# Side-chain swaps in a nanobody against a CBS domain-containing protein

The target was a CBS domain-containing protein from a Nitrospinota bacterium.

Target sequence: MSDFKTLLAVGDLVTQNVVQISGNETIKAGVKKMSEQNVSSLLVVDGNGHLTGIVTERDVVYRCVAVDVDANTTSISQIMTGNPVSIAADESIFEARNTMMAKKLNHLIVVKDNKPIGVLTSQAVLGS

Starting nanobody: EVQLVESGGGLVQAGGSLRLSCVASGIDISNDFLAWYRQPPGNERDWVATIHLDSTNYADSVKGRFTVSRDNAKNTLYLQMNSLEPEDTATYYCWDDDGYIWGQGTLVTVSS

In silico complex, binder last:
Amino acid sequence: MSDFKTLLAVGDLVTQNVVQISGNETIKAGVKKMSEQNVSSLLVVDGNGHLTGIVTERDVVYRCVAVDVDANTTSISQIMTGNPVSIAADESIFEARNTMMAKKLNHLIVVKDNKPIGVLTSQAVLGS
Amino acid sequence: EVQLVESGGGLVQAGGSLRLSCVASGIDISNDFLAWYRQPPGNERDWVATIHLDSTNYADSVKGRFTVSRDNAKNTLYLQMNSLEPEDTATYYCWDDDGYIWGQGTLVTVSS
């Protein structure tokens, strides 16, 4: 538990339950992982664990189901958002809120030492 | 103001070709998930084609006849429609899934 002097850093509000998937896995595998882990998004990584994208429940609806893509054969990388906007874990919640508002994002990837450590939602920022 | 504007629709005989354009202003669509949809008269809006990065995908009814592409320098999405059939008659819309915006549509009529 952080003391009050550090309470407003981005890293203090991020979930530590980072759920990842390879971009080469199928959309169906991604949906199963979202359901099983009770998450609305997955961080997409390459074979070295480097962040390549993010995929959300909305992406499955609009980029797969709505456009008749076969989720059993099509990869996550084909529907993800590449080069997603991120913020450092030691940044202020104020900067996170500004980034989300300016870029109209509901999710923001939190990084430490260039590695993803979690996802910050707009709900977490508004609740703080 | 952000908008998408389609053009290039018109009347064409079966077997003919048309090229539709969708010009974006107020946003950069270079890396967006972009799509073409069509709404035949009296029917629901149906998906036609998708382009995202280097990946394209097509509805079965248009595969081999339609080609989606984009020109990032012109901030423009294209749909090349060849071997047109009367069933291709519809209002064609472009959609930017990252920007949450529809164009206003361009009418394509294919006569037999």
């Amino acid at each position: 538990m952080s003391d009050f002097k550090t309470l407003l850093a981005v890293g203090d509000l991020v979930t530590q339950n980072v759920v990842q998937i390879s971009g080469n896995e199928t959309i169906k595998a991604g949906v199963k992982k979202m359901s099983e882990q009770n998450v609305s998004s997955l961080l997409v990584v390459d074979g070295n664990g480097h962040l390549t994208g993010i995929v959300t429940e909305r992406d499955v609806v609009y980029r797969c189901v709505a456009v008749d893509v076969d989720a059993n054969t099509t990869s996550i990388s084909q529907i993800m958002t590449g080069n997603p906007v991120s913020i450092a874990a030691d940044e202020s919640i104020f900067e996170a809120r500004n980034t989300m508002m300016a870029k109209k994002l509901n999710h923001l990837i939190v990084v430490k030492d260039n590695k993803p450590i979690g996802v910050l939602t707009s709900q977490a920022v508004l609740g703080s | 103001e952000v908008q998408l504007v389609e053009s290039g629709g018109g009347l064409v005989q079966a077997g003919g070709s048309l090229r539709l354009s969708c010009v974006a202003s107020g946003i950069d669509i270079s890396n967006d998930f972009l799509a073409w949809y069509r709404q035949p008269p009296g029917n629901e809006r149906d998906w036609v084609a998708t382009i995202h990065l280097d990946s394209t995908n097509y509805a079965d009814s248009v595969k081999g006849r339609f080609t989606v592409s984009r020109d990032n320098a012109k901030n423009t999405l294209y749909l090349q429609m060849n071997s047109l059939e009367p069933e291709d008659t519809a209002t064609y819309y472009c959609w930017d899934d990252d920007g949450y915006i529809w164009g206003q549509g361009t009418l394509v009529t294919v006569s037999s």

All structures and outcomes described here were predicted by computation, and none was measured.

## Mutant 1: H52R and Y100F

In the binder (numbered sequentially along the chain), H52 in CDR2 hydrogen-bonded to the backbone of target Q78 and M80, while Y100 in CDR3 packed against target R58. The H52R/Y100F mutant showed better predicted binding than the starting design, and both swaps were kept.

R52 bonded to the backbone of target S77 and M80, despite lying near the like-charged target R63. F100 touched target R58 and K104. Either swap could have supplied the gain.

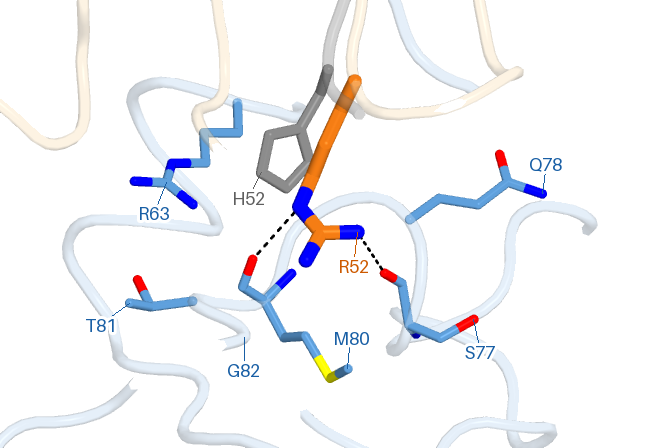
H52R near target R63, S77, Q78 and M80, with the old side chain gray, the new one orange and target residues blue. The close-ups each come from a single predicted structure, whose polar contacts are dashed; only those that persist from model to model count as bonds in the text.

## Mutant 2: F33D and D97T

Binder F33 in CDR1 rested against target R63. D97 in CDR3 formed salt bridges with target R58 and R63, close to the acidic target D59. With F33D and D97T, binding was expected to be far weaker than for the best design so far.

The mutant had no reliable docked position. It had lost both a ring and a salt-bridging charge beside target R63, and their effects could not be separated.

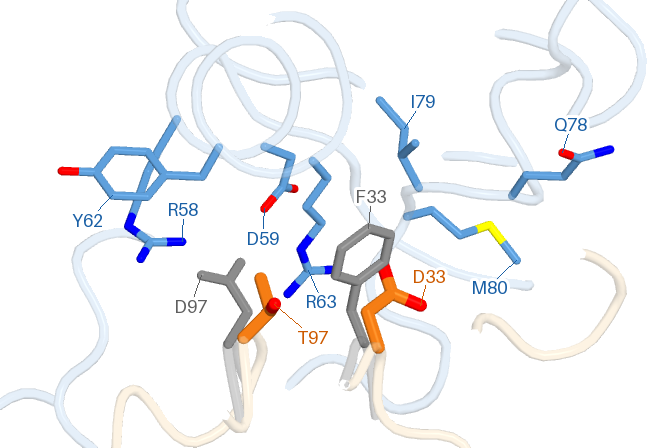
F33D and D97T laid onto the earlier design's pose, near target R58, D59, Y62 and R63.

## Mutant 3: S55F

Binder S55 in CDR2 touched target Q78 and hydrogen-bonded to it. Relative to the best design so far, S55F raised the predicted affinity, and it was carried forward.

F55 spread across target V69, T74 and Q78, and binder F33 gained contact with target I79. Covering this partly nonpolar patch probably outweighed the lost hydrogen bond.

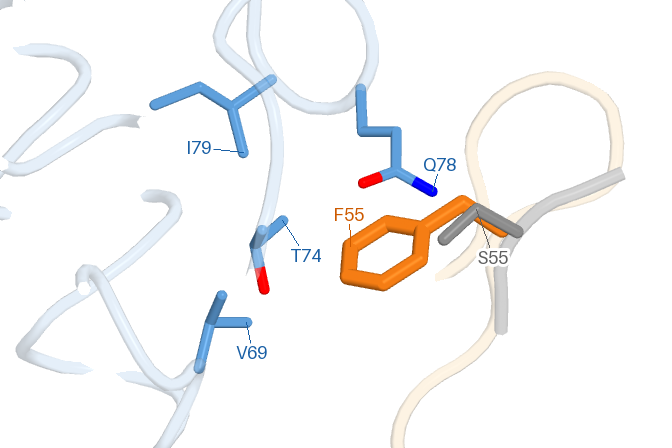
S55F beside target V69, T74, Q78 and I79.

## Mutant 4: D98H

Binder D98 in CDR3 made a salt bridge with target R63 and a hydrogen bond to target T81. When D98H replaced it, modelled binding worsened, so aspartate stayed.

H98 only grazed target K103 and K104. Added contacts from binder F33 and R52 apparently did not repay the loss of the charge pair.

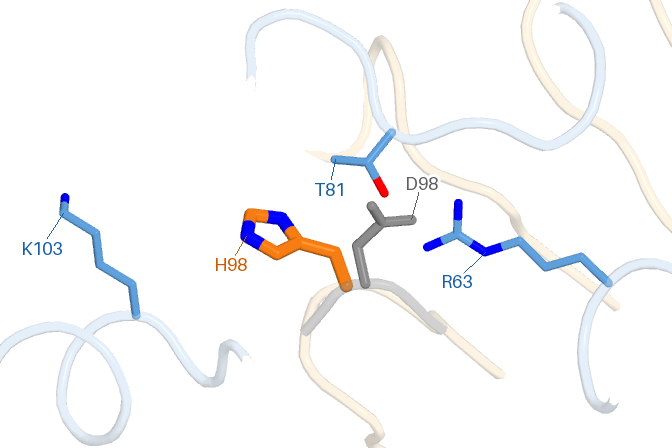
D98H with target R63, T81 and K103.

## Mutant 5: W95Y

Binder W95, at the base of CDR3, made only glancing contact with target R58. The W95Y mutant showed better predicted binding and became the best design so far.

Y95 was just as marginal a contact, and binder framework residue W47 stopped touching target D68. These contacts did not explain the gain.

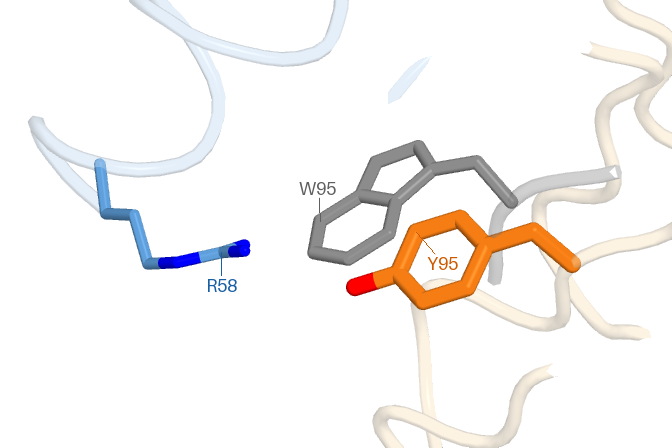
W95Y near target R58.

## Mutant 6: F100Y

Binder F100 lay against target R58 and K104, and F100Y restored the starting residue. Binding was expected to be weaker than for the best design so far, and phenylalanine was retained.

Y100 touched target R58 but no longer K104. A plain ring may fit the carbon stretches of these basic side chains better than one carrying a polar group.

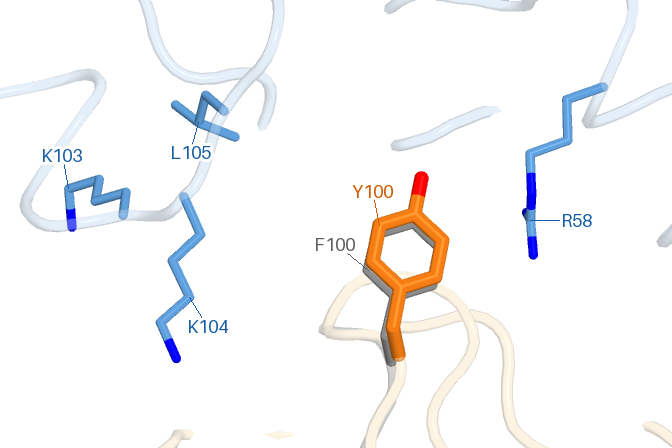
F100Y among target R58, K103, K104 and L105.

## Mutant 7: F55L and D98M

Binder F55 covered target V69, T74 and Q78, while D98 paired with target R63. Together, F55L and D98M lowered the predicted affinity, and neither was kept.

L55 reached only target Q78, and M98 touched target R63 without a salt bridge. Binder F33 and R52 also lost contacts, although W47 and N57 gained some. Reduced packing, lost charge or both may have been responsible.

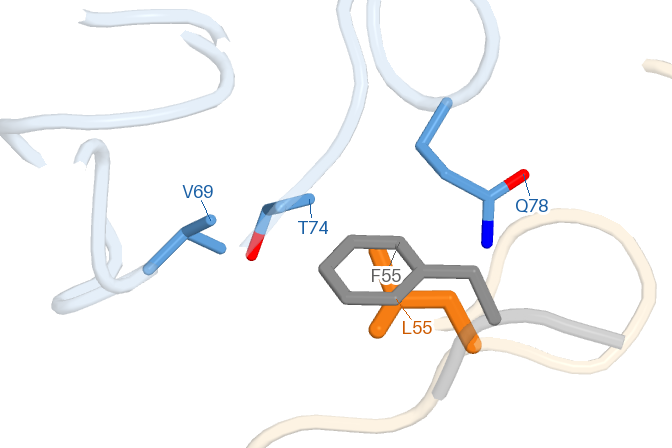
F55L beside target V69, T74 and Q78.

## Mutant 8: D97W

Binder D97 packed against target R63, shared a backbone hydrogen bond with it, and bridged to the charges of target R58 and R63. With D97W, computed binding worsened, and the swap was dropped.

W97 settled against target Y62 instead. Aromatic packing seemed a poor substitute for a carboxylate between arginines, even though the swap removed the like charge near target D59.

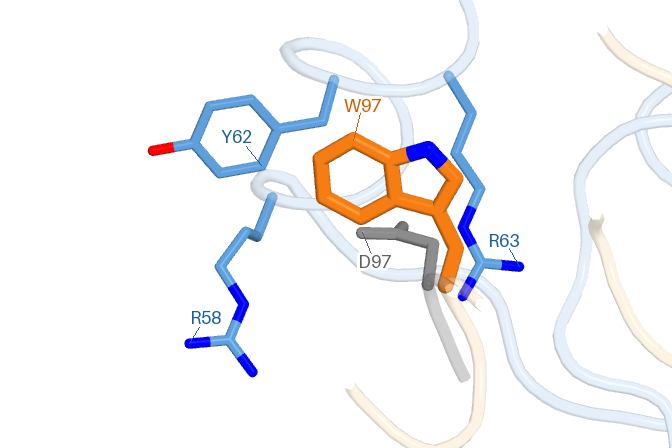
D97W with target R58, Y62 and R63.

## Mutant 9: F33L and Y95L

Binder F33 packed against target R63 and I79, whereas Y95 only brushed target R58. The F33L/Y95L mutant showed much poorer predicted binding than the best design so far.

No dependable complex emerged. Leucine preserves hydrophobicity but lacks a flat aromatic face, which might have mattered at either position.

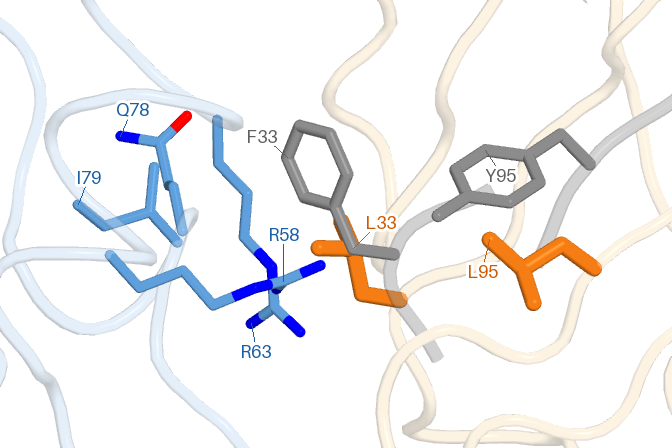
F33L and Y95L near target R58, R63, Q78 and I79.

## Mutant 10: Y95Q and D98L

Binder Y95 sat at the fringe of target R58, and D98 formed its salt bridge with target R63. For Y95Q with D98L, the expected binding was far weaker than for the best design so far.

The binder's placement became uncertain. Losing the charge at 98 plausibly contributed, but the share owed to Y95Q was unknown.

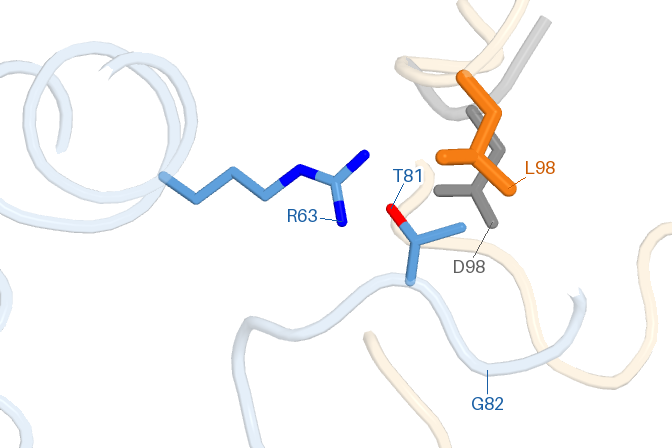
D98L laid onto the earlier design's pose, near target R63, T81 and G82.

## Mutant 11: F55S

F55S returned serine to the binder position that spanned target V69, T74 and Q78. The predicted affinity fell, so F55 remained.

S55 touched only target Q78. This reversal supported the inference that a broad side chain was useful for reaching target V69 and T74.

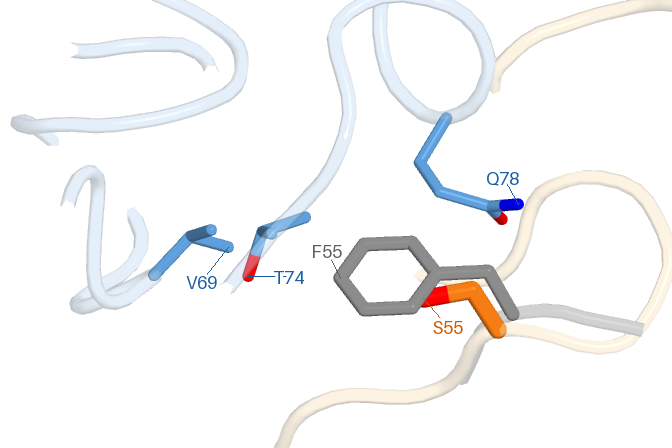
F55S beside target V69, T74 and Q78.

## Mutant 12: N57T

Binder N57 in CDR2 hydrogen-bonded to the backbone of target V67 and leaned on target V69. With N57T, modelled binding worsened, and asparagine was kept.

T57 preserved the packing but lost the hydrogen bond. Its shorter, branched side chain probably could not reach the backbone as the amide had.

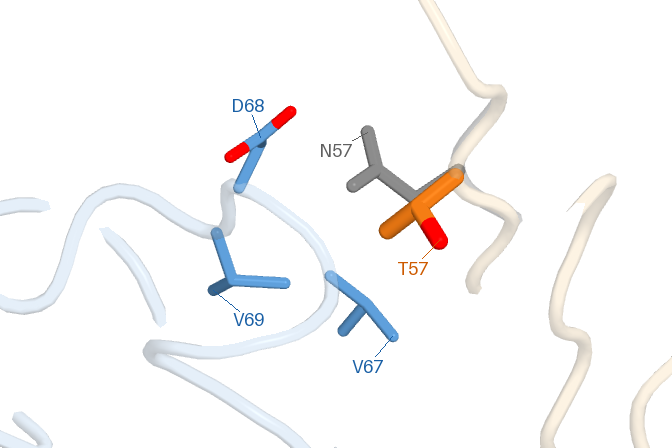
N57T next to target V67, D68 and V69.

## Mutant 13: F100W

F100W enlarged the binder ring that rested on target R58 and K104. The mutant showed poorer predicted binding than the best design so far.

W100 touched the same residues, so the contacts gave no clear explanation. Like tyrosine, tryptophan adds bulk and a polar group, either of which may have been unwelcome.

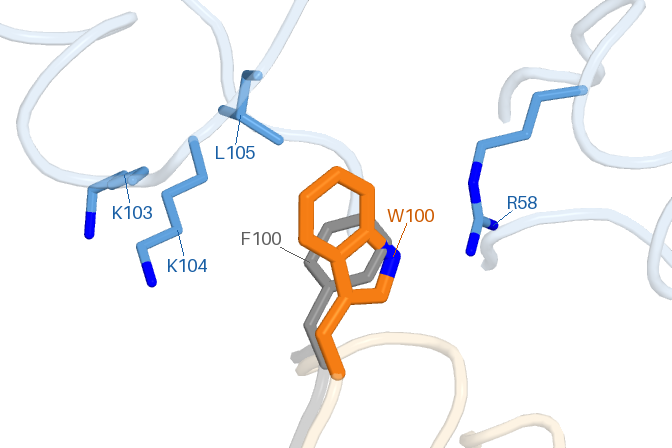
F100W among target R58, K103, K104 and L105.

## Mutant 14: D98Y

D98Y put a neutral ring in place of the binder aspartate paired with target R63. Binding was expected to be weaker than for the best design so far.

Y98 packed against target R63 and T81 and hydrogen-bonded to the backbone of target M80 and G82. Even these contacts did not appear to replace the negative charge, which every swap at 98 had removed.

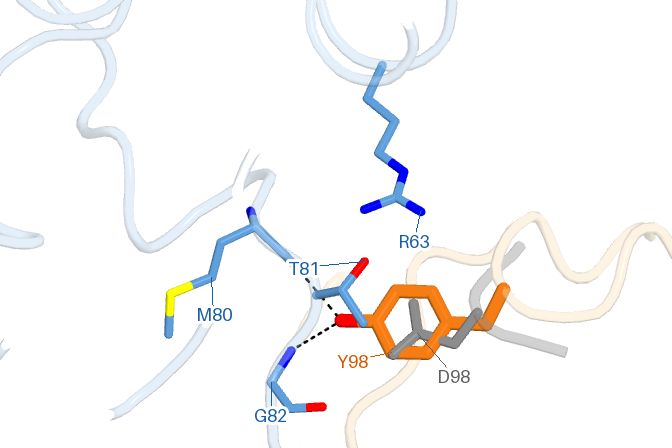
D98Y with target R63, M80, T81 and G82.

## Mutant 15: F33L

F33L alone replaced the binder ring lying against target R63 and I79. The predicted affinity dropped sharply relative to the best design so far.

No convincing binding arrangement was found, so this swap could have accounted for mutant 9 without Y95L. The flat face of phenylalanine probably suited the arginine in a way leucine could not.

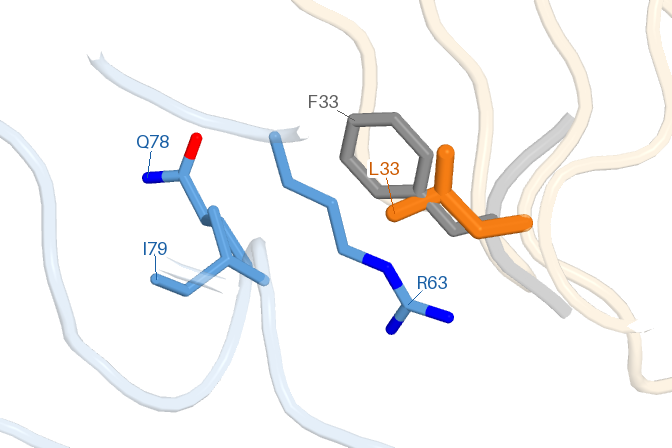
F33L near target R63, Q78 and I79.

## Mutant 16: F33Y and D97Q

Binder F33 contacted target R63 and I79, and D97 paired with target R58 and R63. With F33Y and D97Q together, computed binding became far worse.

The complex could not be placed reliably. Glutamine lacked the charge for salt bridges, and tyrosine added a hydroxyl near a nonpolar contact. The pair left open whether tyrosine alone would be tolerated.

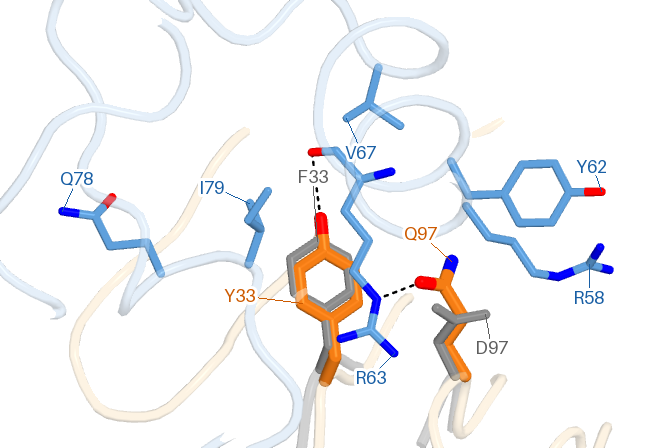
F33Y and D97Q near target R58, Y62, R63, V67, Q78 and I79.

## Mutant 17: R52A

Binder R52 hydrogen-bonded to the backbone of target S77 and M80 and packed against M80. The R52A mutant showed much poorer predicted binding than the best design so far.

A52 made no lasting contact. Binder T50, F55 and N57 also lost packing on target V67, T74 and V69, respectively. The long hydrogen-bond donor had likely helped to seat the whole of CDR2.

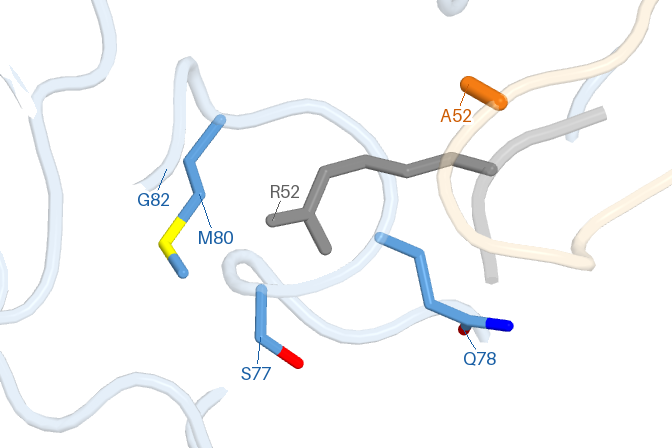
R52A near target S77, Q78, M80 and G82.

## Mutant 18: D97L

D97L substituted a nonpolar side chain of similar size for the binder aspartate bridging target R58 and R63. Expected binding was far weaker than for the best design so far.

The mutant found no trustworthy position on the target. As with D97W, lost charge was the likely cause, and tryptophan's contact with target Y62 may have cushioned that earlier loss.

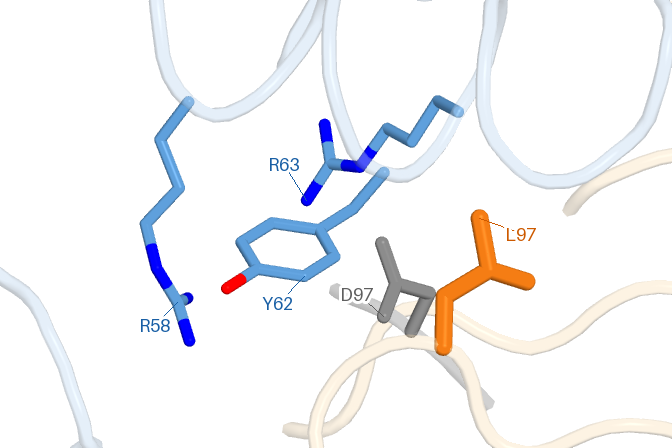
D97L with target R58, Y62 and R63.

## The final design

Mutant 5, carrying H52R, S55F, W95Y and Y100F, was the best overall. Its predicted binding was far better than that of the start, and its interface was modelled with confidence.

Final nanobody: EVQLVESGGGLVQAGGSLRLSCVASGIDISNDFLAWYRQPPGNERDWVATIRLDFTNYADSVKGRFTVSRDNAKNTLYLQMNSLEPEDTATYYCYDDDGFIWGQGTLVTVSS

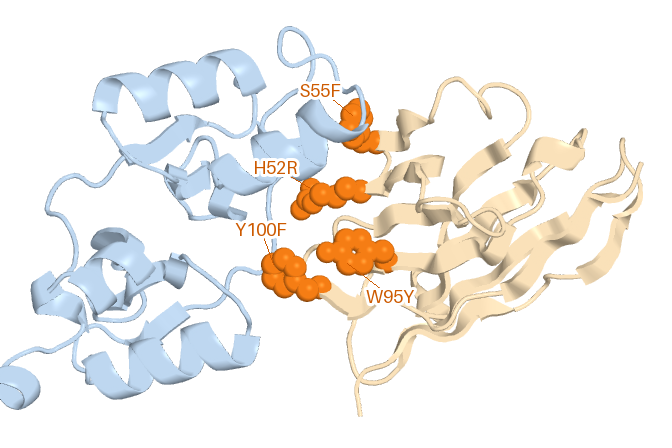
The final complex, with the target pale blue, the binder pale orange and the side chains that differ from the start as orange spheres.

## What the predictions favored

At target R58 and R63, the predictions favored negative charge from binder D97 and D98, together with phenylalanine at 33 against target R63 and I79. Phenylalanine at 100 suited target R58 and K104. Tyrosine was preferred to tryptophan at 95, for unclear reasons.

In CDR2, they favored a long hydrogen-bond donor, R52, for the backbone of target S77 and M80, and an amide, N57, for that of target V67. A broad ring, F55, suited target V69, T74 and Q78. Binder W47 and T50 also packed on target V67 but were never varied.

The swaps to avoid were those that removed the charge at 97 or 98, cut back 52 or 55, shortened 57, or enlarged the ring at 100. Among single swaps, F33L, R52A and D97L carried the largest predicted costs.